Interviewer: What surface does the binder cover on this target, an SMI1/KNR4 family protein from Rhizobium?

Designer: An acidic patch, with a hydrophobic stretch of helix on one side and some basic residues on the other. All structures and outcomes here are computed, with each substitution judged by how a model rates the predicted interface.

Interviewer: The target's sequence is MEAKTVWAWYKQFSHDPAAVYDRISENFLKRVDPAEIARFKDEFGPVIPEVYERFLIEIGAGRLTEDITHKTTIAYYNCFPSPSEIAEILRRETVDWLIYPEFIDDDEIPCFELHNSSVLVFKKGEDAIYFPFGVTKFADSFDEFLFKLMSDCEFYTHRD

The starting binder, a 64-residue minibinder, is MSEKLKKLFSLLAILFDYLEKYQDDKANATDDEAYDKAERLIGRANQAIEILEEKIKKVQEEEQ

In silico complex, binder last:
């Protein structure tokens, strides 16, 4: 499947901000208002990579099922955070910081929430996707990350 | 009880406070987005509690 088709795959889950969630059976991504991104930048500067901003606007923030090929369970994880949710993490307002005092590095921006109160991050100035503190690069680009996620929705269960 | 365990139990109590807050947020949600966010945060809080409880158990075993 080509890089352009990976965005098309996720776009089928894209919904208008006013859409009603289908919590039973669907991956559900809700498009982000560009004004929300602008408000985020007022507080934090332009730290979200342009590719992720475009993804949020065109496709959306929200949740995927535990198995994105099976539409039977909405996960409490597998989530593309919205700008407001990213802001909460950066302000250290989430429970993650209570159990992981070094949850993410100062130059890291969360882009995907995993189980076990873990995240994947961008590093400032890069399009590559990392586990926190740059310990392990997961993907060379956001598009490659999206492809890997689509191909193996349980990739994080195989890391041990 | 060691100081290490006292700190961990204090964190656990704080996590339960977050869980209660998120459960209240879910109950008071006025739209689907607020409801969905609260439900996700409940899930993340429960995951954090589970992790902390395993850490507490491990420390108790090490100190015994």
């Amino acid at each position: 499947m080509e890089a352009k088709t990976v965005w098309a795959w996720y776009k089928q889950f894209s919904h208008d901000p006013a859409a009603v969630y289908d919590r039973i059976s669907e991956n559900f991504l809700k498009r982000v208002d560009p004004a929300e991104i602008a408000r985020f930048k007022d507080e934090f500067g332009p730290v979200i990579p342009e590719v992720y901003e475009r993804f949020l606007i065109e496709i959306g923030a929200g949740r995927l099922t535990e198995d994105i090929t099976h539409k039977t369970t909405i996960a409490y994880y597998n989530c593309f955070p919205s700008p407001s949710e990213i802001a909460e993490i950066l302000r250290r307002e989430t429970v993650d910081w209570l159990i992981y005092p070094e949850f993410i590095d100062d130059d890291e921006i969360p882009c995907f929430e995993l189980h076990n109160s873990s995240v994947l991050v961008f590093k400032k100035g890069e399009d590559a996707i990392y586990f926190p503190f740059g310990v392990t690069k997961f993907a060379d680009s956001f598009d490659e990350f999206l492809f890997k996620l689509m191909s193996d929705c349980e990739f994080y269960t195989h890391r041990d | 009880m060691s100081e290490k365990l006292k700190k961990l139990f204090s964190l656990l109590a704080i996590l339960f406070d977050y869980l209660e807050k998120y459960q209240d947020d879910k109950a008071n949600a006025t739209d689907d987005e607020a409801y969905d966010k609260a439900e996700r945060l409940i899930g993340r809080a429960n995951q954090a509690i589970e992790i902390l409880e395993e850490k507490i158990k491990k420390v108790q075993e090490e100190e015994q």

The first mutant carries Tyr22His and Glu33Phe. What do the original residues touch?

Designer: Tyr22, in the binder's first helix, rests on target Val95, and Glu33, in its second, forms a salt bridge with target Lys30. The mutant scores below the starting design and has no reliable pose. A smaller ring or the lost charge pair could be responsible.

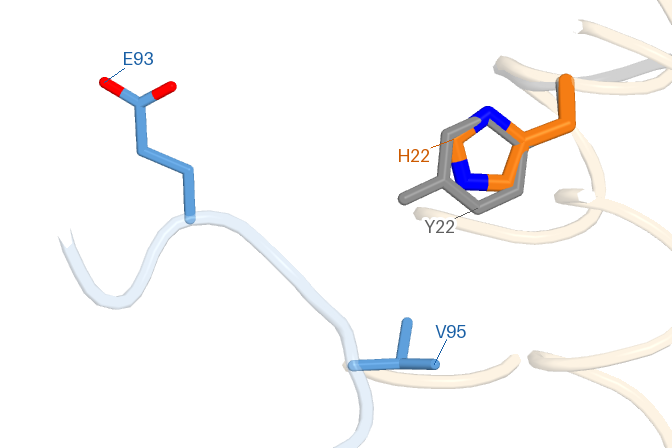
Tyr22His near target Glu93 and Val95, with the old side chain gray, the new one orange and target residues blue. The close-ups each come from a single predicted structure, whose polar contacts are dashed; a bond that most other predictions lack is treated as absent in the text.

Interviewer: What about Arg40Tyr with Arg44Asn?

Designer: Both arginines reach from the second helix into the target's acidic patch, Arg40 to Glu85 and Glu113, Arg44 to Asp96 and Glu113. Replacing them is predicted to be deleterious, and the placement becomes uncertain. Neutral side chains probably leave those carboxylates without partners.

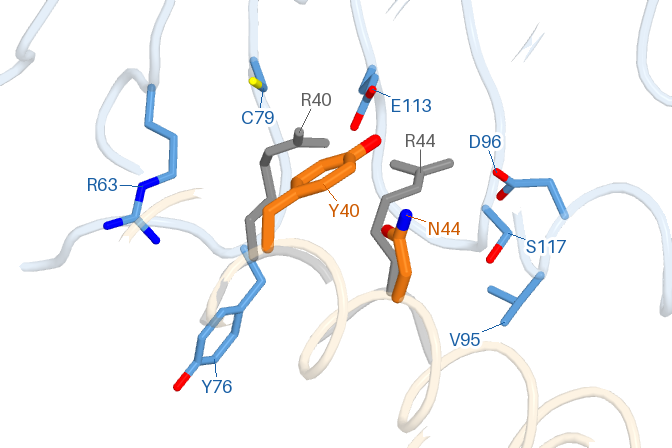
Arg40Tyr and Arg44Asn with target Cys79, Asp96 and Glu113.

Interviewer: And Tyr18Phe with Tyr22Leu?

Designer: In the first helix, Tyr18 lies against target Val95 and Leu98, and Tyr22 against Val95. This mutant falls below the start, with no dependable pose. Both replacements are hydrophobic, so the tyrosines' shape or hydroxyls may matter too.

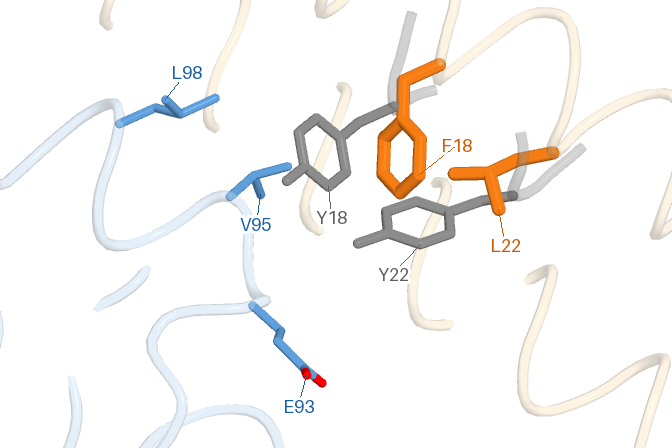
Tyr18Phe and Tyr22Leu beside target Val95 and Leu98.

Interviewer: How does Glu39Ile with Arg44Leu fare?

Designer: Glu39, in the second helix, only grazes target Arg63 and Tyr76. Arg44, besides its salt bridges, hydrogen-bonds to the target backbone at Leu114 and Ser118. The prediction is deleterious, and the model cannot settle the binder. Leucine makes none of those polar interactions, which makes it the likelier cause.

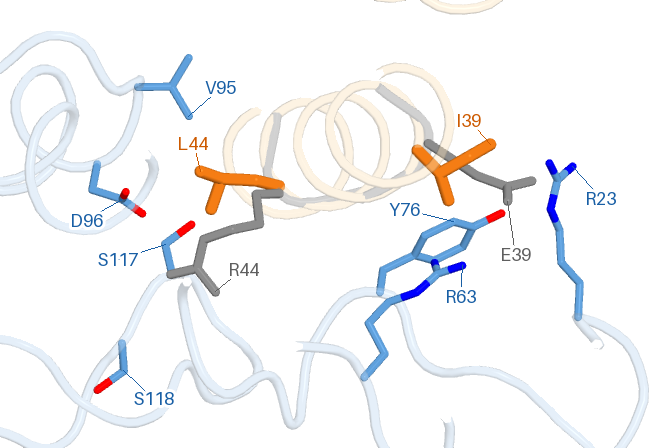
Glu39Ile and Arg44Leu with target Arg63, Tyr76 and Asp96.

Interviewer: Next come Asp32Asn and Arg44Tyr.

Designer: Asp32, early in the second helix, pairs with target Arg23, while Arg44 pairs with target Asp96 and Glu113. The mutant scores below the start and docks unconvincingly. Each substitution removes a complementary charge, so either could account for it.

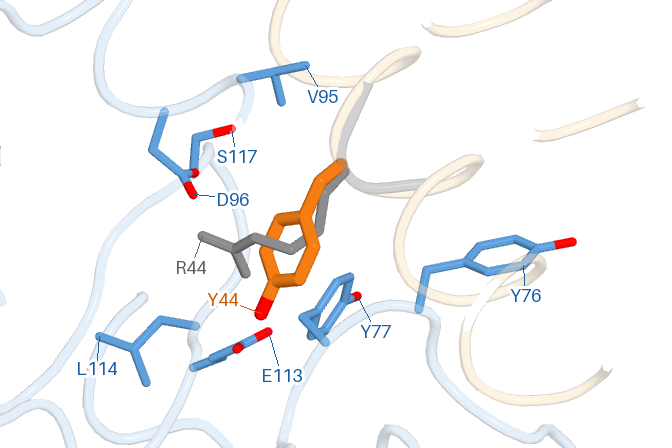
Arg44Tyr near target Asp96, Glu113 and Ser117.

Interviewer: What happens with Asp36Leu and Gln47Asn?

Designer: Both are in the second helix. Asp36 touches target Tyr21 and forms a salt bridge with Arg63, and Gln47 lies against target His115 and Asn116. The pair is predicted to be neutral and is not kept. Leu36 contacts both Tyr21 and Arg63, while the shorter Asn47 retains only Asn116. Hydrophobic packing may compensate for the salt bridge.

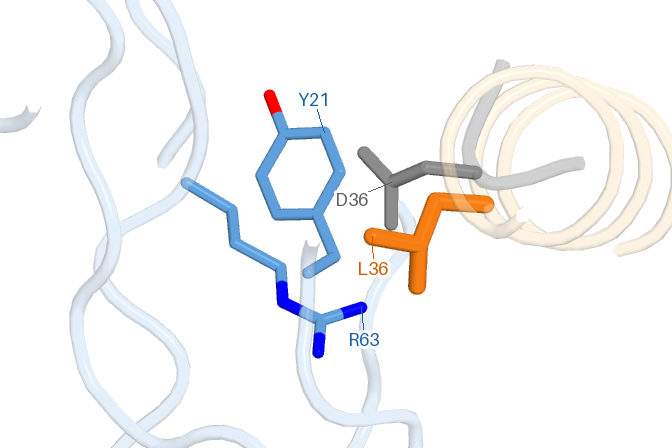
Asp36Leu beside target Tyr21 and Arg63.

Interviewer: And Arg40Tyr with Gly43Leu?

Designer: Arg40 sits on target Cys79 as it reaches Glu85 and Glu113. Gly43, a turn further along, just brushes target Tyr76. The result is below the start, with no trustworthy pose. Lost charge, crowding by leucine or both could explain it.

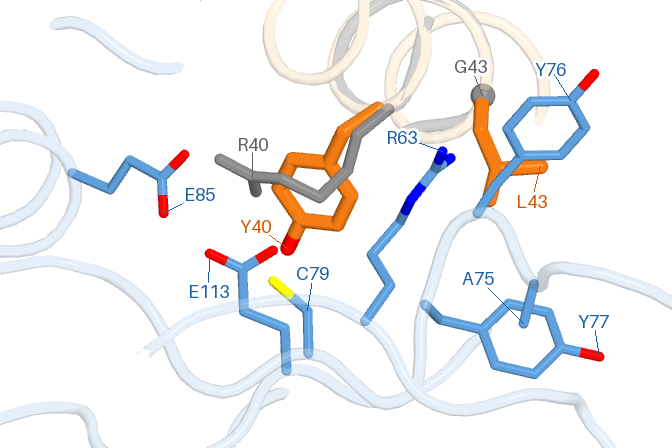
Arg40Tyr and Gly43Leu with target Tyr76, Glu85 and Glu113.

Interviewer: What of Tyr18Ser with Glu39Asp?

Designer: Tyr18 covers target Val95 and Leu98, whereas Glu39 hardly meets the target. These substitutions are predicted to be deleterious, leaving the pose in doubt. Serine is probably too small and polar to cover that hydrophobic surface.

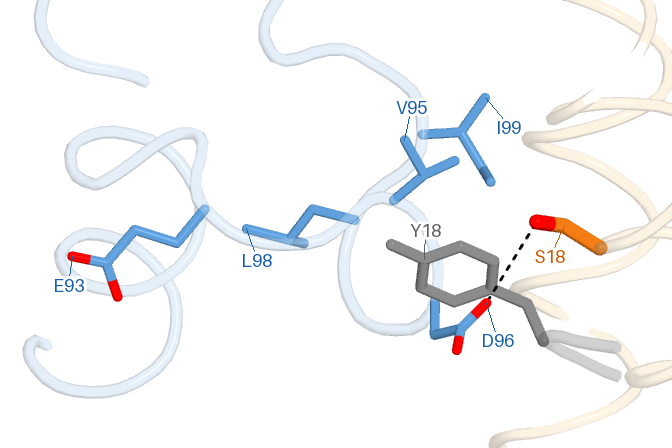
Tyr18Ser near target Val95, Leu98 and Ile99.

Interviewer: Suppose Glu39Lys is combined with Arg40Ile?

Designer: Glu39 skims target Arg63 and Tyr76, and Arg40 bridges target Glu85 and Glu113. This scores below the start, without a convincing placement. A positive charge one position over apparently cannot replace the arginine, and it might repel Arg63.

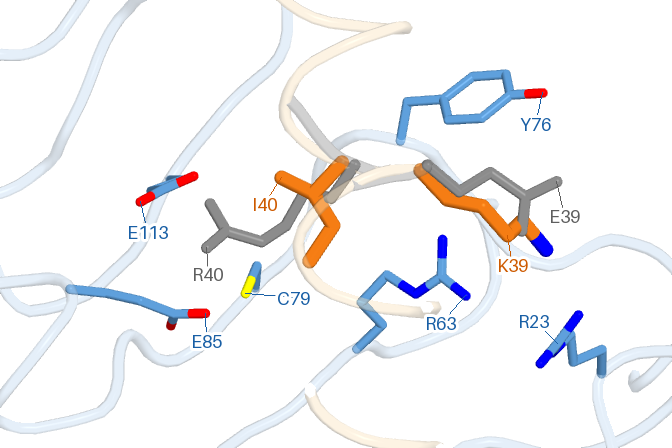
Glu39Lys and Arg40Ile with target Arg63, Glu85 and Glu113.

Interviewer: And Arg40Gly with Gly43Trp?

Designer: Arg40 engages the same glutamates, and Gly43 lies just off target Tyr76. The computed effect is deleterious, with no clear pose. Glycine drops the charge and may loosen the helix, while tryptophan may not fit.

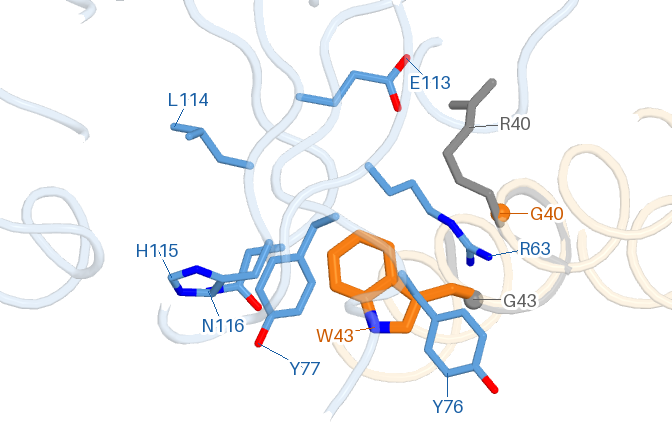
Arg40Gly and Gly43Trp near target Tyr76, Tyr77 and Glu113.

Interviewer: What about Leu15Ala with Gln47Lys?

Designer: Leu15, in the first helix, presses on target Val95 and Leu98, and Gln47 on target His115 and Asn116. The mutant scores far above the start and becomes the best design so far, with both substitutions carried forward.

Ala15 makes only slight contact, while Lys47 lies against target Ser117 and hydrogen-bonds to Ser118. Elsewhere, Tyr18 gains target Thr94, and Tyr22 and Asp32 hydrogen-bond to the backbone of target Val95 and Arg23, respectively. Alanine may let the helix settle, and lysine may suit the acidic surroundings, but their contributions cannot be separated.

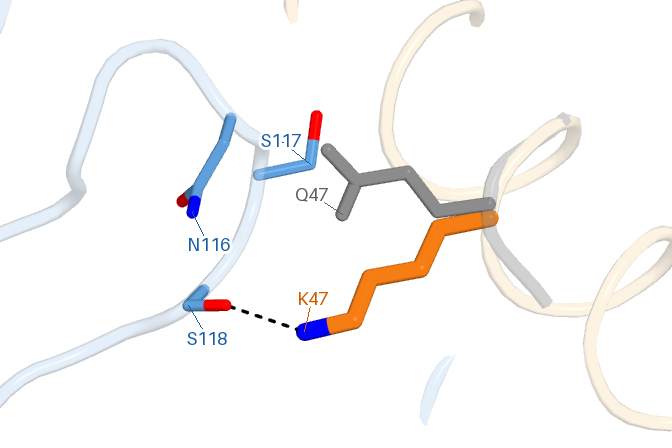
Gln47Lys beside target Asn116, Ser117 and Ser118.

Interviewer: From there, what do Ser10Glu and Lys37Arg do?

Designer: Ser10, in the first helix, has no steady target contact, and Lys37, in the second, pairs with target Glu88. The mutant is predicted to be strongly deleterious. Arg37 forms salt bridges with both Glu85 and Glu88, and Glu10 stays clear of the target. Arg40 gains target Tyr77, while Arg44 loses its packing against Asp96. The arginine network may be disturbed, but these contacts do not really explain so large a drop.

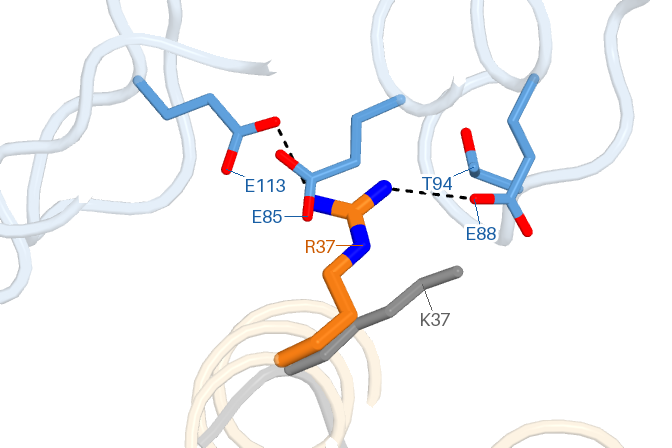
Lys37Arg with target Glu85, Glu88 and Glu113.

Interviewer: And Glu39Val with Arg40Phe?

Designer: Glu39 now grazes target Ala75, and Arg40 still pairs with target Glu85 and Glu113. This lands far below the best design so far, with no reliable pose. An aromatic ring presumably cannot satisfy those carboxylates.

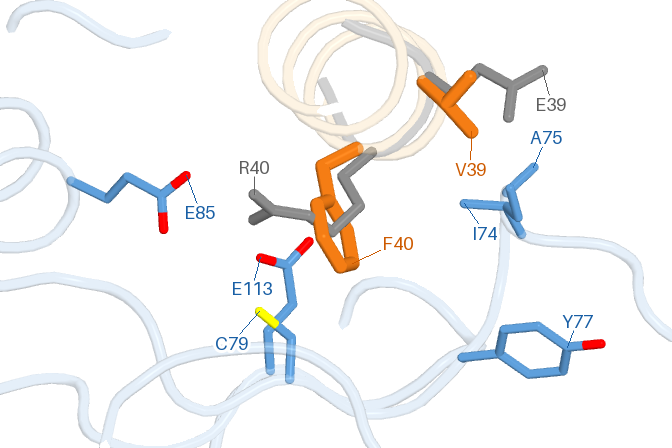
Glu39Val and Arg40Phe near target Ala75, Glu85 and Glu113.

Interviewer: How about Lys7Glu with Gln23Glu?

Designer: Both positions are in the first helix, and neither has a steady target contact. The pair is predicted to be beneficial, so this mutant becomes the best design so far. The glutamates also stay off the target, although binder Leu52 now meets target Ile99. The contacts offer little explanation, and the effect may be indirect, through the binder's own helices.

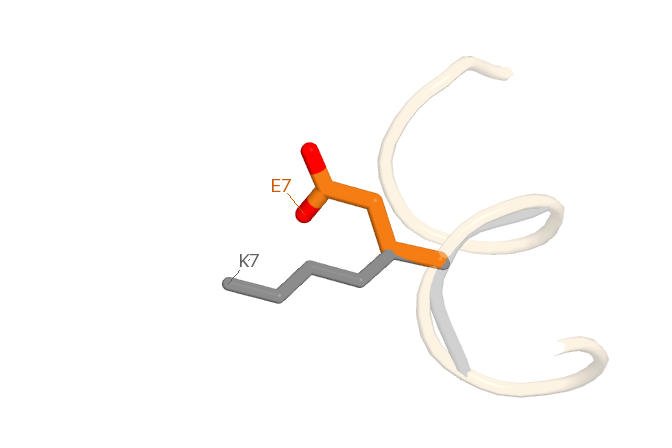
Lys7Glu, with no target residue close enough to be drawn.

Interviewer: What follows from Ala45Asn with Ile51Pro?

Designer: In the second helix, Ala45 sits against target Val95 and Ile51 against target Ile99. The score is far below that of the best design so far, and the pose is uncertain. Proline tends to break helices, and asparagine puts a larger, polar group at a hydrophobic contact.

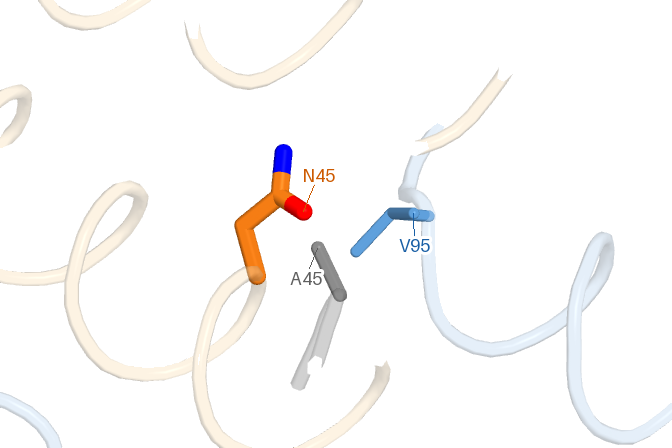
Ala45Asn beside target Val95.

Interviewer: And Arg40Ala with Ile51Lys?

Designer: Arg40 holds target Glu85 and Glu113, and Ile51 covers target Ile99. The prediction is strongly deleterious, with no settled placement. The mutant removes charge from an acidic site and adds it at a hydrophobic one, and either could hurt.

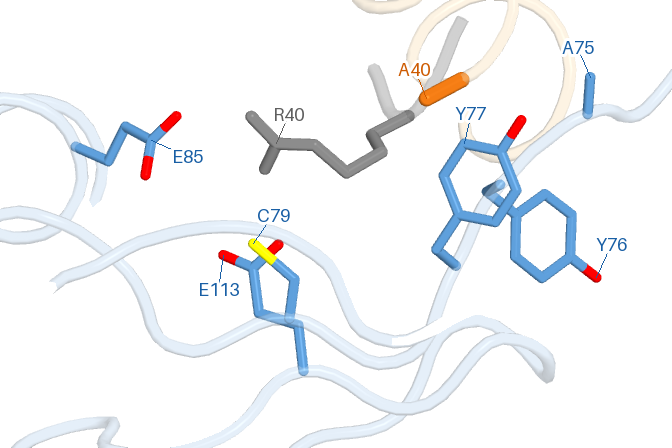
Arg40Ala near target Cys79, Glu85 and Glu113.

Interviewer: What about Tyr18His with Arg40Tyr?

Designer: Tyr18 spans target Thr94, Val95 and Leu98, and Arg40 has the same glutamate partners. This scores far below the best design so far and lacks a dependable pose. Histidine probably covers the hydrophobic surface less well, and tyrosine cannot make salt bridges.

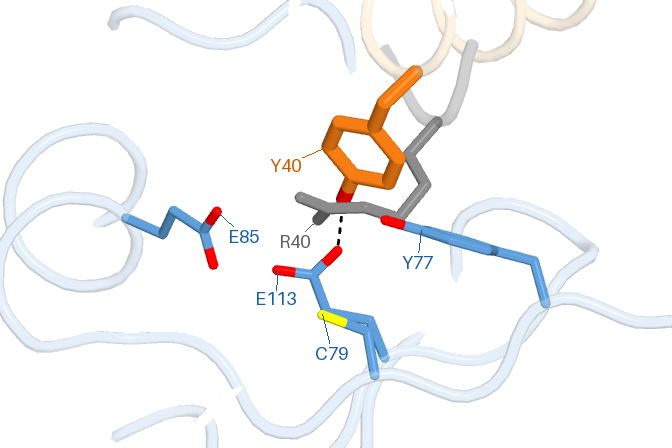
Arg40Tyr with target Tyr77, Glu85 and Glu113.

Interviewer: And Ile14Met with Tyr22Ala?

Designer: Ile14, in the first helix, touches target Leu98. Tyr22 rests on target Val95 and hydrogen-bonds to its backbone. A strongly deleterious effect is predicted, and the model finds no convincing pose. Alanine gives up both ring and hydroxyl, the likelier cause, though flexible methionine may contribute.

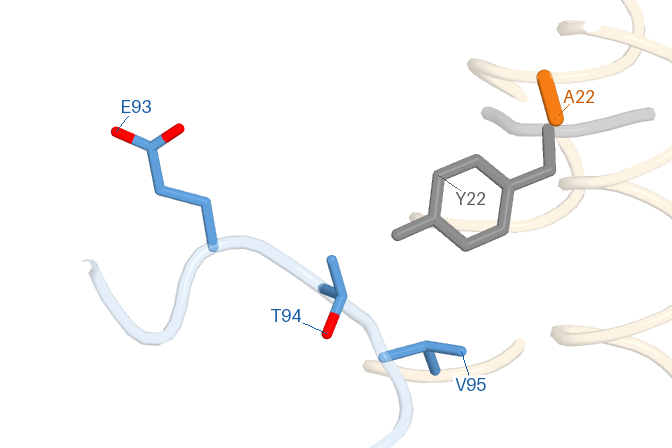
Tyr22Ala near target Glu93, Thr94 and Val95.

Interviewer: Which design is best overall?

Designer: The one carrying Lys7Glu, Leu15Ala, Gln23Glu and Gln47Lys. It scores far above the start and has a confidently predicted interface, though whether it really binds is unknown.

Its sequence is MSEKLKELFSLLAIAFDYLEKYEDDKANATDDEAYDKAERLIGRANKAIEILEEKIKKVQEEEQ

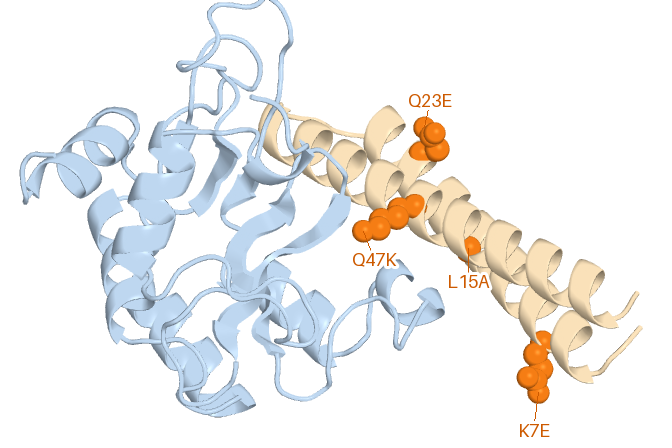
The final complex, with the target pale blue, the binder pale orange and side chains that differ from the start as orange spheres.

Interviewer: So what does this target want from a binder?

Designer: The predictions favor long, positive side chains over the acidic patch: Arg40 for target Glu85 and Glu113, and Arg44 for Asp96 and Glu113. Around them, Lys37 meets target Glu88, Lys47 meets Ser118 and Lys55 meets Glu102. The target's basic Arg23 and Lys30 take acidic partners, Asp32 and Glu33.

On the hydrophobic helix, target Val95, Leu98 and Ile99 are covered by binder Ile14, Tyr18, Tyr22, Ala45, Ile51 and Leu52. Tyrosine is favored at 18 and 22, a small residue suffices at 15, and 36 tolerates leucine.

The predictions argue against neutralizing Arg40 or Arg44, replacing those tyrosines, or putting proline or charge at 51, and an extra salt bridge need not help. Because every substitution comes paired with another, these preferences are inferences from the overall pattern.